Side-chain edits in a minibinder against Methanobrevibacter QueD

The target was the queuosine biosynthesis protein QueD from Methanobrevibacter, represented by this sequence: MLTLVSEHRIYGCHKLKDQGGKCTQWHGHQYRVILTLQAPYKDLDYRNMIMDTYDIEAIFNEFIGVDHLNLNEFMDSENPTMEEMSKFFYDGLKDKIECLVSVGVYETPETGVTYTPME

The starting design was an 81-residue helical minibinder: GIREEFLSLLEEYEKKVEENPENYKELAAELIERLDKVFYEYGDEDMVDTYIVLQVLLREAAEGNAEEVLKVIRDFKEALQ

Predicted structure:
């Protein structure tokens, strides 16, 4: 069994739960998004890859769409947490990245949430 | 430092948008670019949050109208004082 870990970085912001909030109610982060793929060694493609990492990057960038992400709008969520982001990104990428087993989202180098779907 | 640079830019562009509101899209794009330059030249970790939010909200306001751009500028002028 092989595991491929692909790290991606996005700028995103989200608003604190507040009515008609001022622009200063927003918080911005540089998130690390960790895509984890798994496949048996026998399932490697003709180039001996689980998946070309350039293809992973292209699929991820197409999913995100913009350089700086408004997470409330992107996810249609009033409180986009790392927990919600990890599941939302997994759900949005699972049909484009077949071997995807989990998505991790880190607001800081030390703090993150990883979503792994139940069978 | 970077806070004073951001505040100076916000003051400059508030006046520019007030005087030429029909140019709000171009002026917002100019402000975004100048804020980006200041951020990367000085690299202050404490201002990463502000930089990200300004970039997102100014781009969104530029798709609306001049009053939306002014609201973002004025809110952040107040916050940075």
């Amino acid at each position: 069994m092989l595991t491929l870990v692909s790290e991606h970085r996005i700028y995103g912001c989200h608003k604190l739960k507040d009515q008609g909030g001022k622009c200063t109610q927003w918080h911005g982060h540089q998130y690390r998004v960790i895509l984890t793929l798994q496949a048996p060694y026998k399932d490697l493609d003709y180039r001996n890859m689980i998946m070309d990492t350039y293809d992973i990057e292209a699929i991820f960038n197409e999913f995100i769409g913009v350089d700086h992400l408004n997470l409330n709008e992107f996810m249609d969520s009033e409180n986009p947490t790392m927990e919600e982001m990890s599941k939302f990104f997994y759900d949005g990428l699972k049909d484009k990245i077949e071997c995807l087993v989990s998505v991790g989202v880190y607001e800081t180098p030390e703090t993150g949430v990883t979503y792994t779907p139940m069978e | 430092g970077i806070r004073e640079e951001f505040l100076s830019l916000l003051e400059e562009y508030e006046k520019k948008v007030e005087e030429n509101p029909e140019n709000y899209k171009e002026l917002a794009a100019e402000l975004i670019e100048r804020l980006d330059k200041v951020f990367y030249e000085y690299g202050d970790e404490d201002m990463v949050d502000t930089y990200i939010v300004l970039q997102v909200l100014l781009r969104e306001a530029a798709e609306g109208n001049a009053e939306e751009v002014l609201k973002v500028i004025r809110d952040f002028k107040e916050a940075l004082q």

The target site comprised strand residues Y11 to C13 and W26 to Q30, loop residues G21 and V66 to N70, and helical residues K22, C23 and E73. The starting binder met it mainly through helix 3, with helix 4 beside target C23. All structures, and all gains, losses and neutral effects reported here, were computed rather than measured. Each mutant was built on and compared with the current lead, initially the starting design.

The Q55->N, V56->N, R59->T mutant was predicted to lose affinity. All three original helix 3 residues contacted target H68, and binder V56 also lay against target C13 and N70. The mutant could not be placed reliably on the target. Shorter reach and the loss of a nonpolar surface may both have contributed, and the edits were dropped.

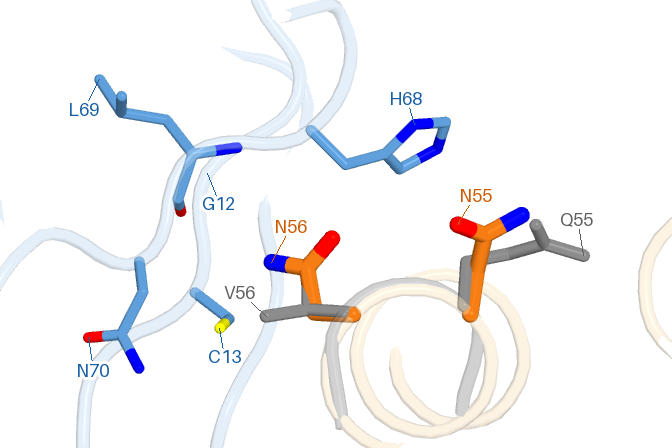
Binder edits V56->N and Q55->N near target C13, H68 and N70, with old side chains in gray, new ones in orange and target residues in blue. These views use one predicted model apiece and draw its polar contacts as dashes; a bond that most other predictions lack is treated as absent in the text.

The D49->L mutant looked like a worse binder than the current lead in the predictions. On helix 3, the aspartate had touched target H27 and hydrogen-bonded to the backbone of target G28. A leucine side chain cannot form that bond, a plausible cause, although no dependable model of the complex emerged.

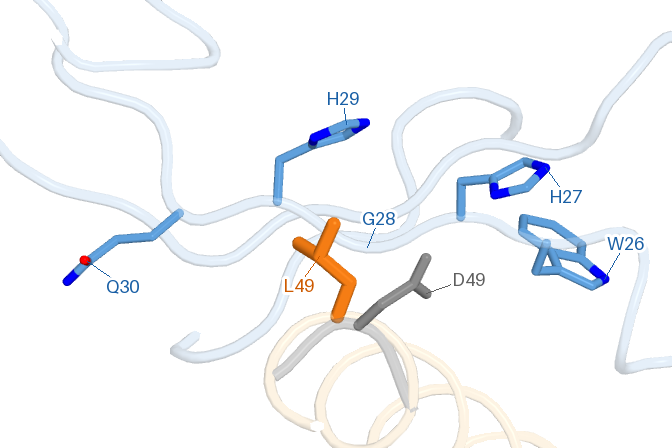
Binder edit D49->L, overlaid on the earlier design's pose, near target W26 to Q30.

With D49->S in place, predicted binding was stronger than for the current lead. Serine kept the hydrogen bond to the target G28 backbone and gave up the H27 contact, while binder Y51 gained contact with target Y11. A small, uncharged polar group apparently suited this close approach to the strand. The edit was carried forward.

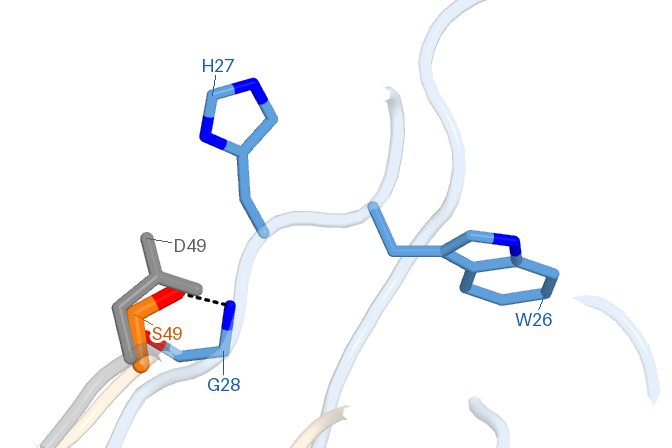
Binder edit D49->S near target W26, H27 and G28.

The I32->R, K71->E mutant outperformed the current lead in computed binding and replaced it. On helix 4, lysine had only grazed target G21 and C23, whereas glutamate formed a salt bridge with target K22. Neither residue at binder position 32, on helix 2, made a lasting contact. Charge pairing was the likelier explanation, but the edits were not tested apart.

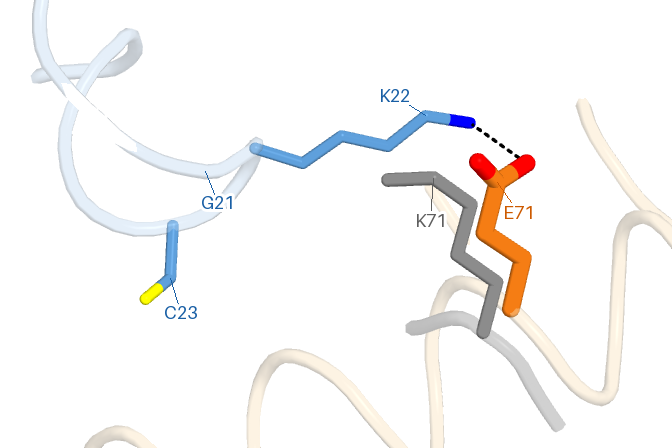
Binder edit K71->E near target G21, K22 and C23.

With Q55->N, R59->Q and F76->D, the binder was predicted to hold the target much less firmly. Binder N55 still touched target H68, and Q59 kept the hydrogen bond to its backbone. On helix 4, however, aspartate lost the contact that phenylalanine had made with target C23. Exchanging an aromatic ring for a charge may have been costly, though its share was not isolated.

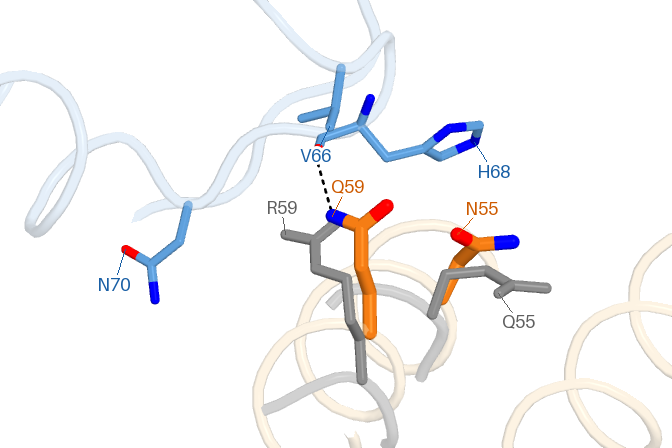
Binder edits R59->Q and Q55->N near target V66, H68 and N70.

With Y40->W and R59->F, the modelled binder gripped the target far worse. Tryptophan on helix 2 settled against target Y11, which tyrosine had scarcely reached. Phenylalanine lost the arginine's hydrogen bond to the target H68 backbone and found no stable contact in its place. Any benefit from the larger ring at position 40 was apparently outweighed.

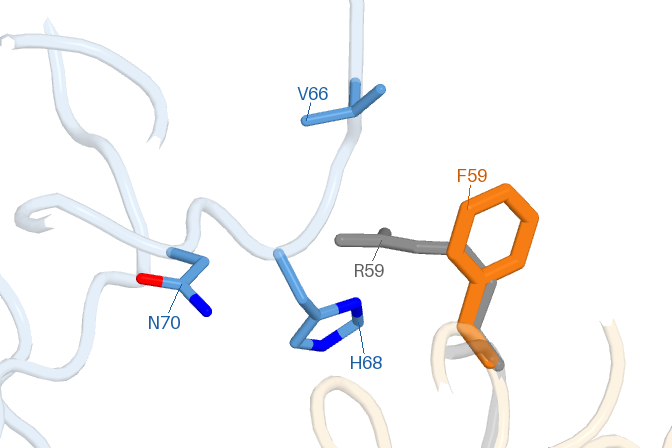
Binder edit R59->F near target V66, H68 and N70.

The E60->H mutant was expected to lose affinity. The helix 3 glutamate had hydrogen-bonded to target N70 while lying near the like charge of target E73. Histidine kept the bond and removed the apparent repulsion, so the contacts did not explain the loss.

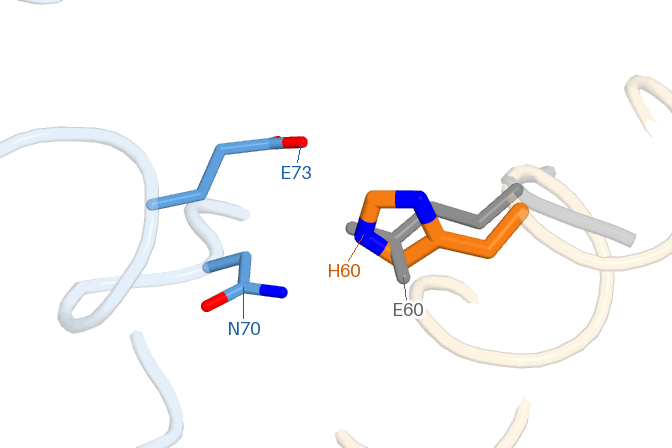
Binder edit E60->H near target N70 and E73.

The I52->T mutant was modelled as a better binder and became the current lead. Threonine, on helix 3, retained the isoleucine's contacts with target Y11, G12 and G28, but not H29. Binder V48 now met target Y11 and H29, and binder Y51 regained a Y11 contact that had lapsed. The smaller side chain may have let the helix sit closer over the two target glycines.

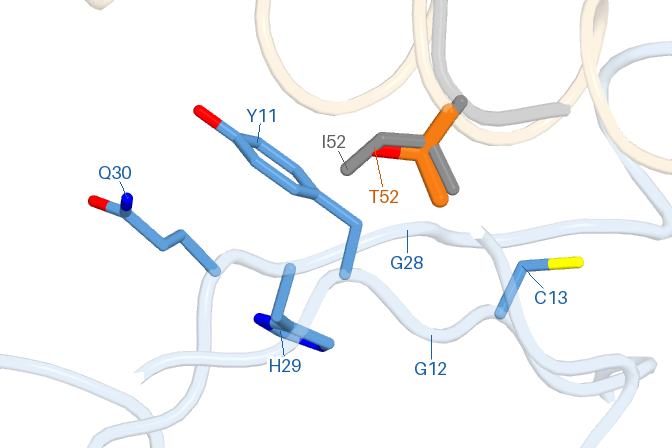
Binder edit I52->T near target Y11, G12, G28 and H29.

With R59->M in place, computed binding was weaker than for the current lead. Methionine only brushed target H68, whose backbone had been hydrogen-bonded to the arginine. This single edit suggested that a long, flexible side chain was not enough without a hydrogen-bond donor at its end.

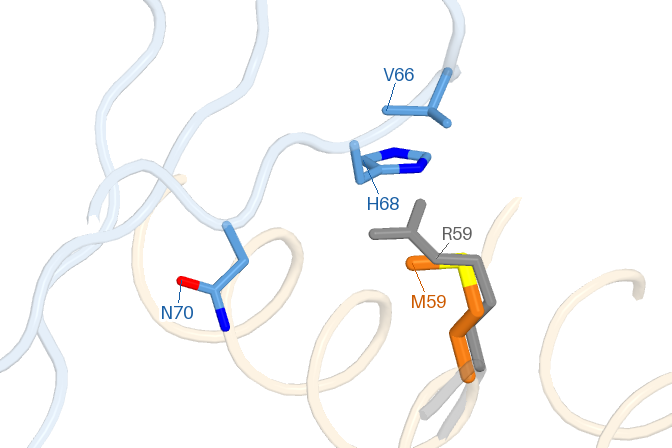
Binder edit R59->M near target V66, H68 and N70.

The G64->E mutant's predicted binding paralleled that of the current lead. Neither residue at this helix 3 position made a persistent target contact, consistent with a site outside the interface. The edit was not retained.

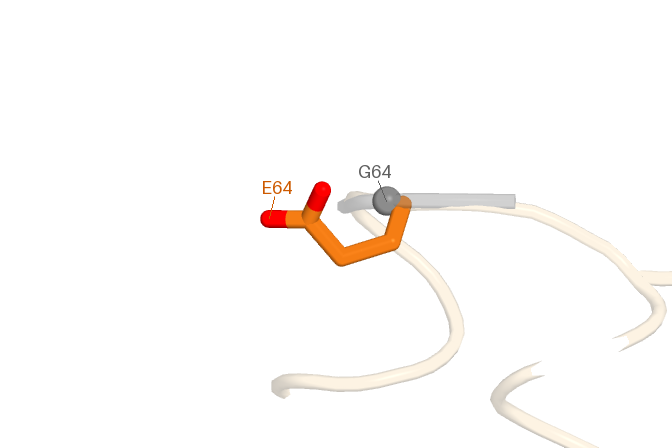
Binder edit G64->E, with no target residue near enough to be drawn.

With Y51->L and V53->S, both on helix 3, the modelled binder held the target less firmly. Tyrosine had rested against target Y11 and hydrogen-bonded to target H68, and leucine did neither. Serine made only glancing contacts where valine had fitted against target W26 and H27. Binder F39 also lost contact with target Y11. Either edit could have mattered, since both reduced the cover on target rings.

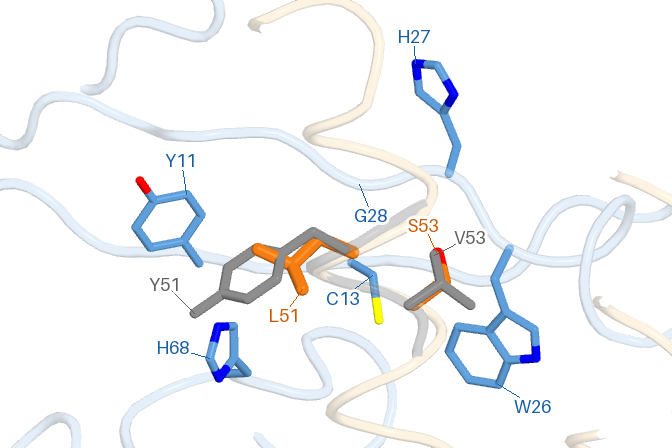
Binder edits V53->S and Y51->L near target Y11, W26, H27 and H68.

With V48->E and V53->I, the binder was predicted to grip the target far worse. Glutamate, on helix 3, kept the contact with target Y11 but exchanged H29 for Q30, hydrogen-bonding to its backbone. Isoleucine still met target W26 and H27, while binder D75 lost contact with target K22. These modest changes did not account for so large a loss, though partial burial of a charge or crowding at position 53 might have.

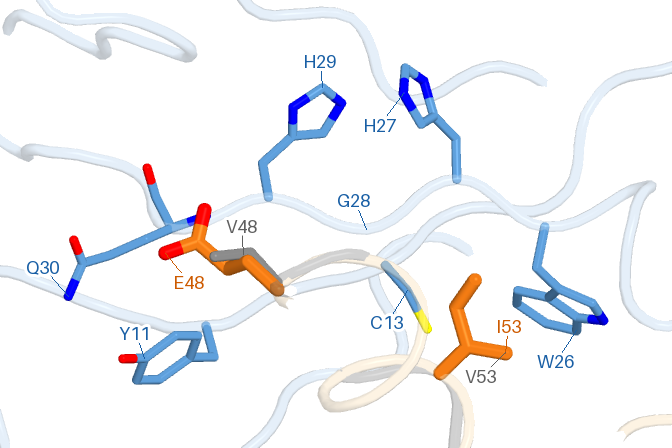
Binder edits V53->I and V48->E near target Y11, W26, H27, H29 and Q30.

The Y40->H, A79->L mutant was expected to keep about the affinity of the current lead. Histidine, like tyrosine, only skimmed target Y11. Leucine on helix 4 made fuller contact with target C23 than alanine had, while binder V53 lost contact with target H27. The effects were either small or offsetting, and the mutant was set aside.

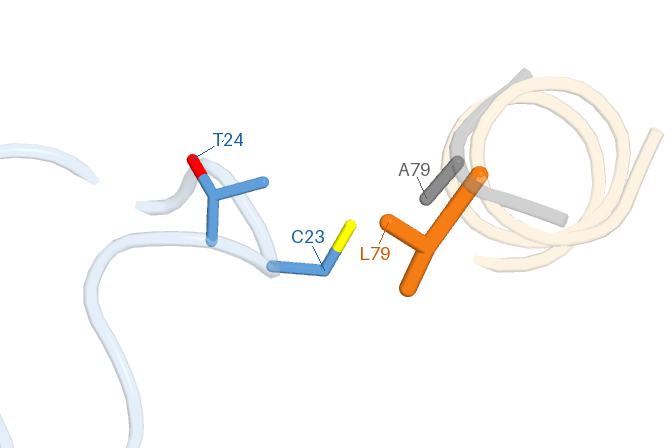
Binder edit A79->L near target C23 and T24.

The F39->Y mutant looked like neither a better nor a worse binder in the predictions. The helix 2 ring stayed against target Y11 and added a hydrogen bond to it, while binder D75 lost contact with target K22. A new hydrogen bond may gain little when it replaces bonds to water. Phenylalanine was kept.

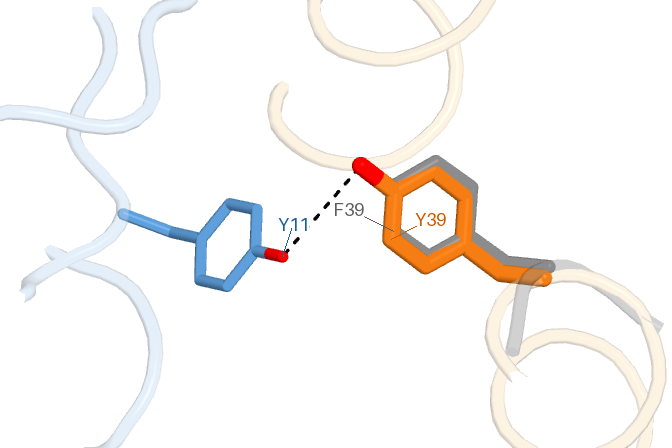
Binder edit F39->Y near target Y11.

With V53->L in place, predicted binding was far weaker than for the current lead. Leucine contacted target C13 and W26 instead of W26 and H27. Binder L57 lost contact with target W26, as did binder D75 with target K22, and new salt bridges from binder R32 and R59 to target D67 did not compensate. The space at position 53 appeared to fit valine closely, so that a longer side chain disturbed the surrounding interface.

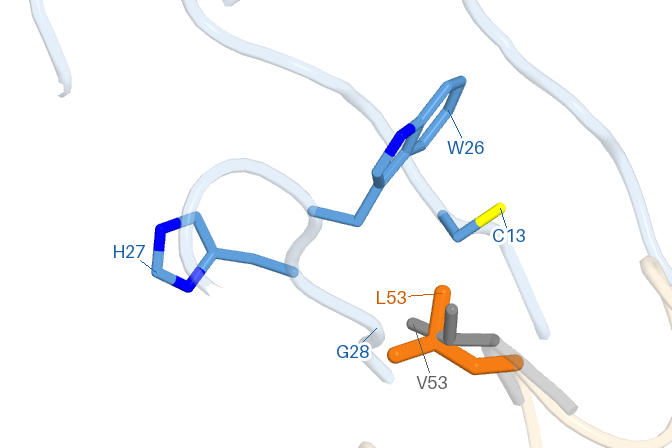
Binder edit V53->L near target C13, W26, H27 and G28.

The F39->V, V56->Q mutant substantially underperformed the current lead in computed binding. Binder F39 had covered target Y11, and binder V56 had nestled among target C13, H68 and N70. The mutant's binding geometry was too uncertain to interpret. As with V56->N, a polar amide at position 56 accompanied a loss, but neither was tested alone.

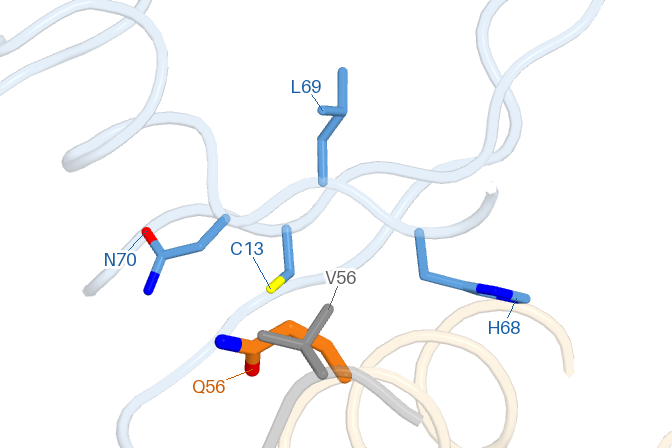
Binder edit V56->Q near target C13, H68, L69 and N70.

With Y40->H, Q55->M and D75->E, the binder was predicted to hold the target more firmly, and all three edits were carried forward. Histidine remained at the margin of target Y11, and methionine preserved the contact with target H68 using a less polar side chain. On helix 4, the longer glutamate reached both target K22 and C23, where aspartate had met only K22. Either of the latter two changes could plausibly have helped, but none of the three was isolated.

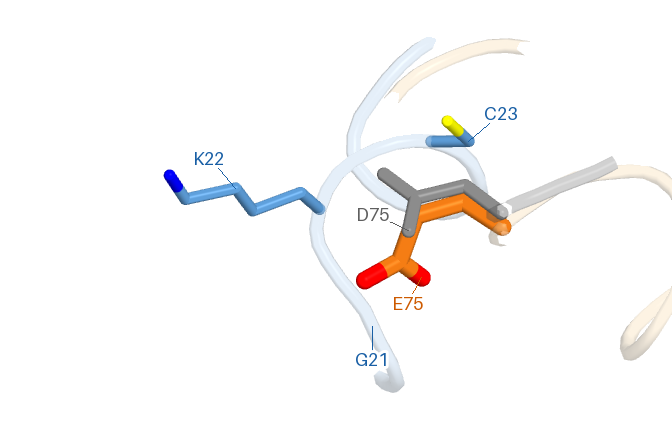
Binder edit D75->E near target G21, K22 and C23.

With M55->L and L57->R, the modelled binder gripped the target worse. Leucine at position 55 still lay against target H68, but arginine at position 57, also on helix 3, largely gave up the contact with target W26. The contact of binder V53 with target H27 and the salt bridge from binder E71 to target K22 also disappeared. The target tryptophan may have favored a nonpolar neighbor, though both edits could have contributed.

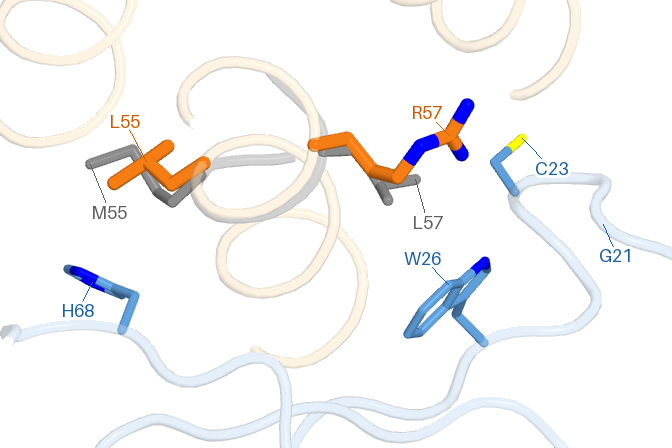
Binder edits L57->R and M55->L near target C23, W26 and H68.

The E60->L, E75->V mutant was predicted to lose a great deal of affinity. Leucine could not maintain the hydrogen bond to target N70, and valine fell away from target K22 and C23, only grazing T24. Both positions had traded a long acidic side chain for a nonpolar one that engaged the target less, and their separate costs were unknown.

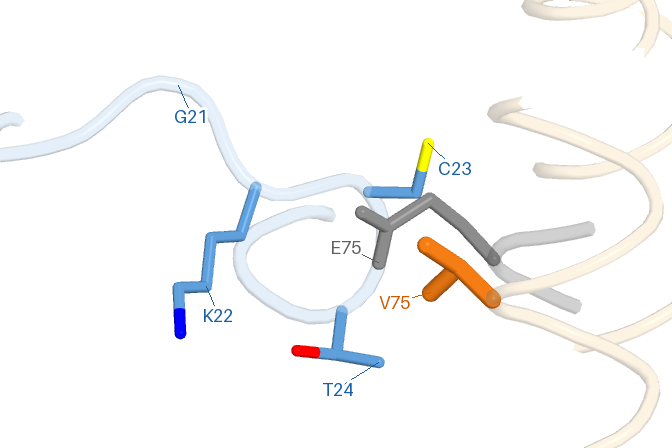
Binder edit E75->V near target K22, C23 and T24.

The best design overall carried I32->R, Y40->H, D49->S, I52->T, Q55->M, K71->E and D75->E. Its interface was modelled with confidence, and its predicted binding was far better than that of the starting design. Its sequence was: GIREEFLSLLEEYEKKVEENPENYKELAAELRERLDKVFHEYGDEDMVSTYTVLMVLLREAAEGNAEEVLEVIREFKEALQ

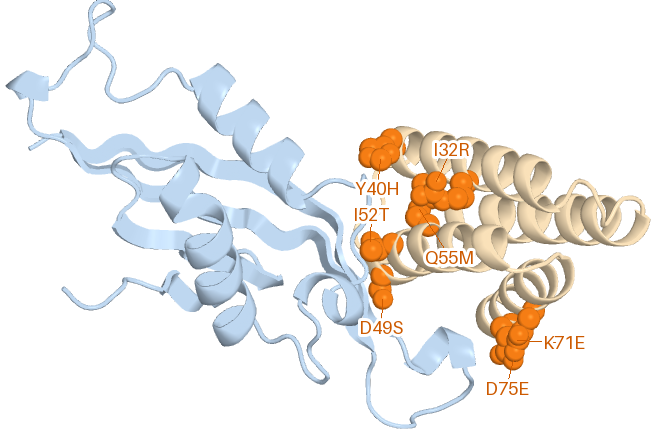
The final complex, with the target in pale blue, the binder in pale orange and side chains that differ from the start as orange spheres.

The predictions favored an interface carried by binder helix 3, with small hydroxyl-bearing residues facing the target glycines: S49 bonded to the G28 backbone, and T52 lay over G12 and G28. Single edits supported both, and also supported keeping binder V53 against target W26 and H27, binder R59 at the target H68 backbone, and binder E60 at target N70.

Evidence from combined edits was less direct. It favored nonpolar binder residues V48, M55, V56 and L57, and aromatic F39 and Y51, around target Y11, C13, W26 and H68. On helix 4 it favored glutamates at 71 and 75 beside target K22, and phenylalanine at 76 against target C23. In the final model, binder R32 and R59 also formed salt bridges with target D67. The predictions argued against enlarging V53, placing nonpolar side chains at the hydrogen-bonding positions 49, 59 and 60, and, less certainly, introducing polar or charged groups at positions 48, 53, 56, 57 and 76.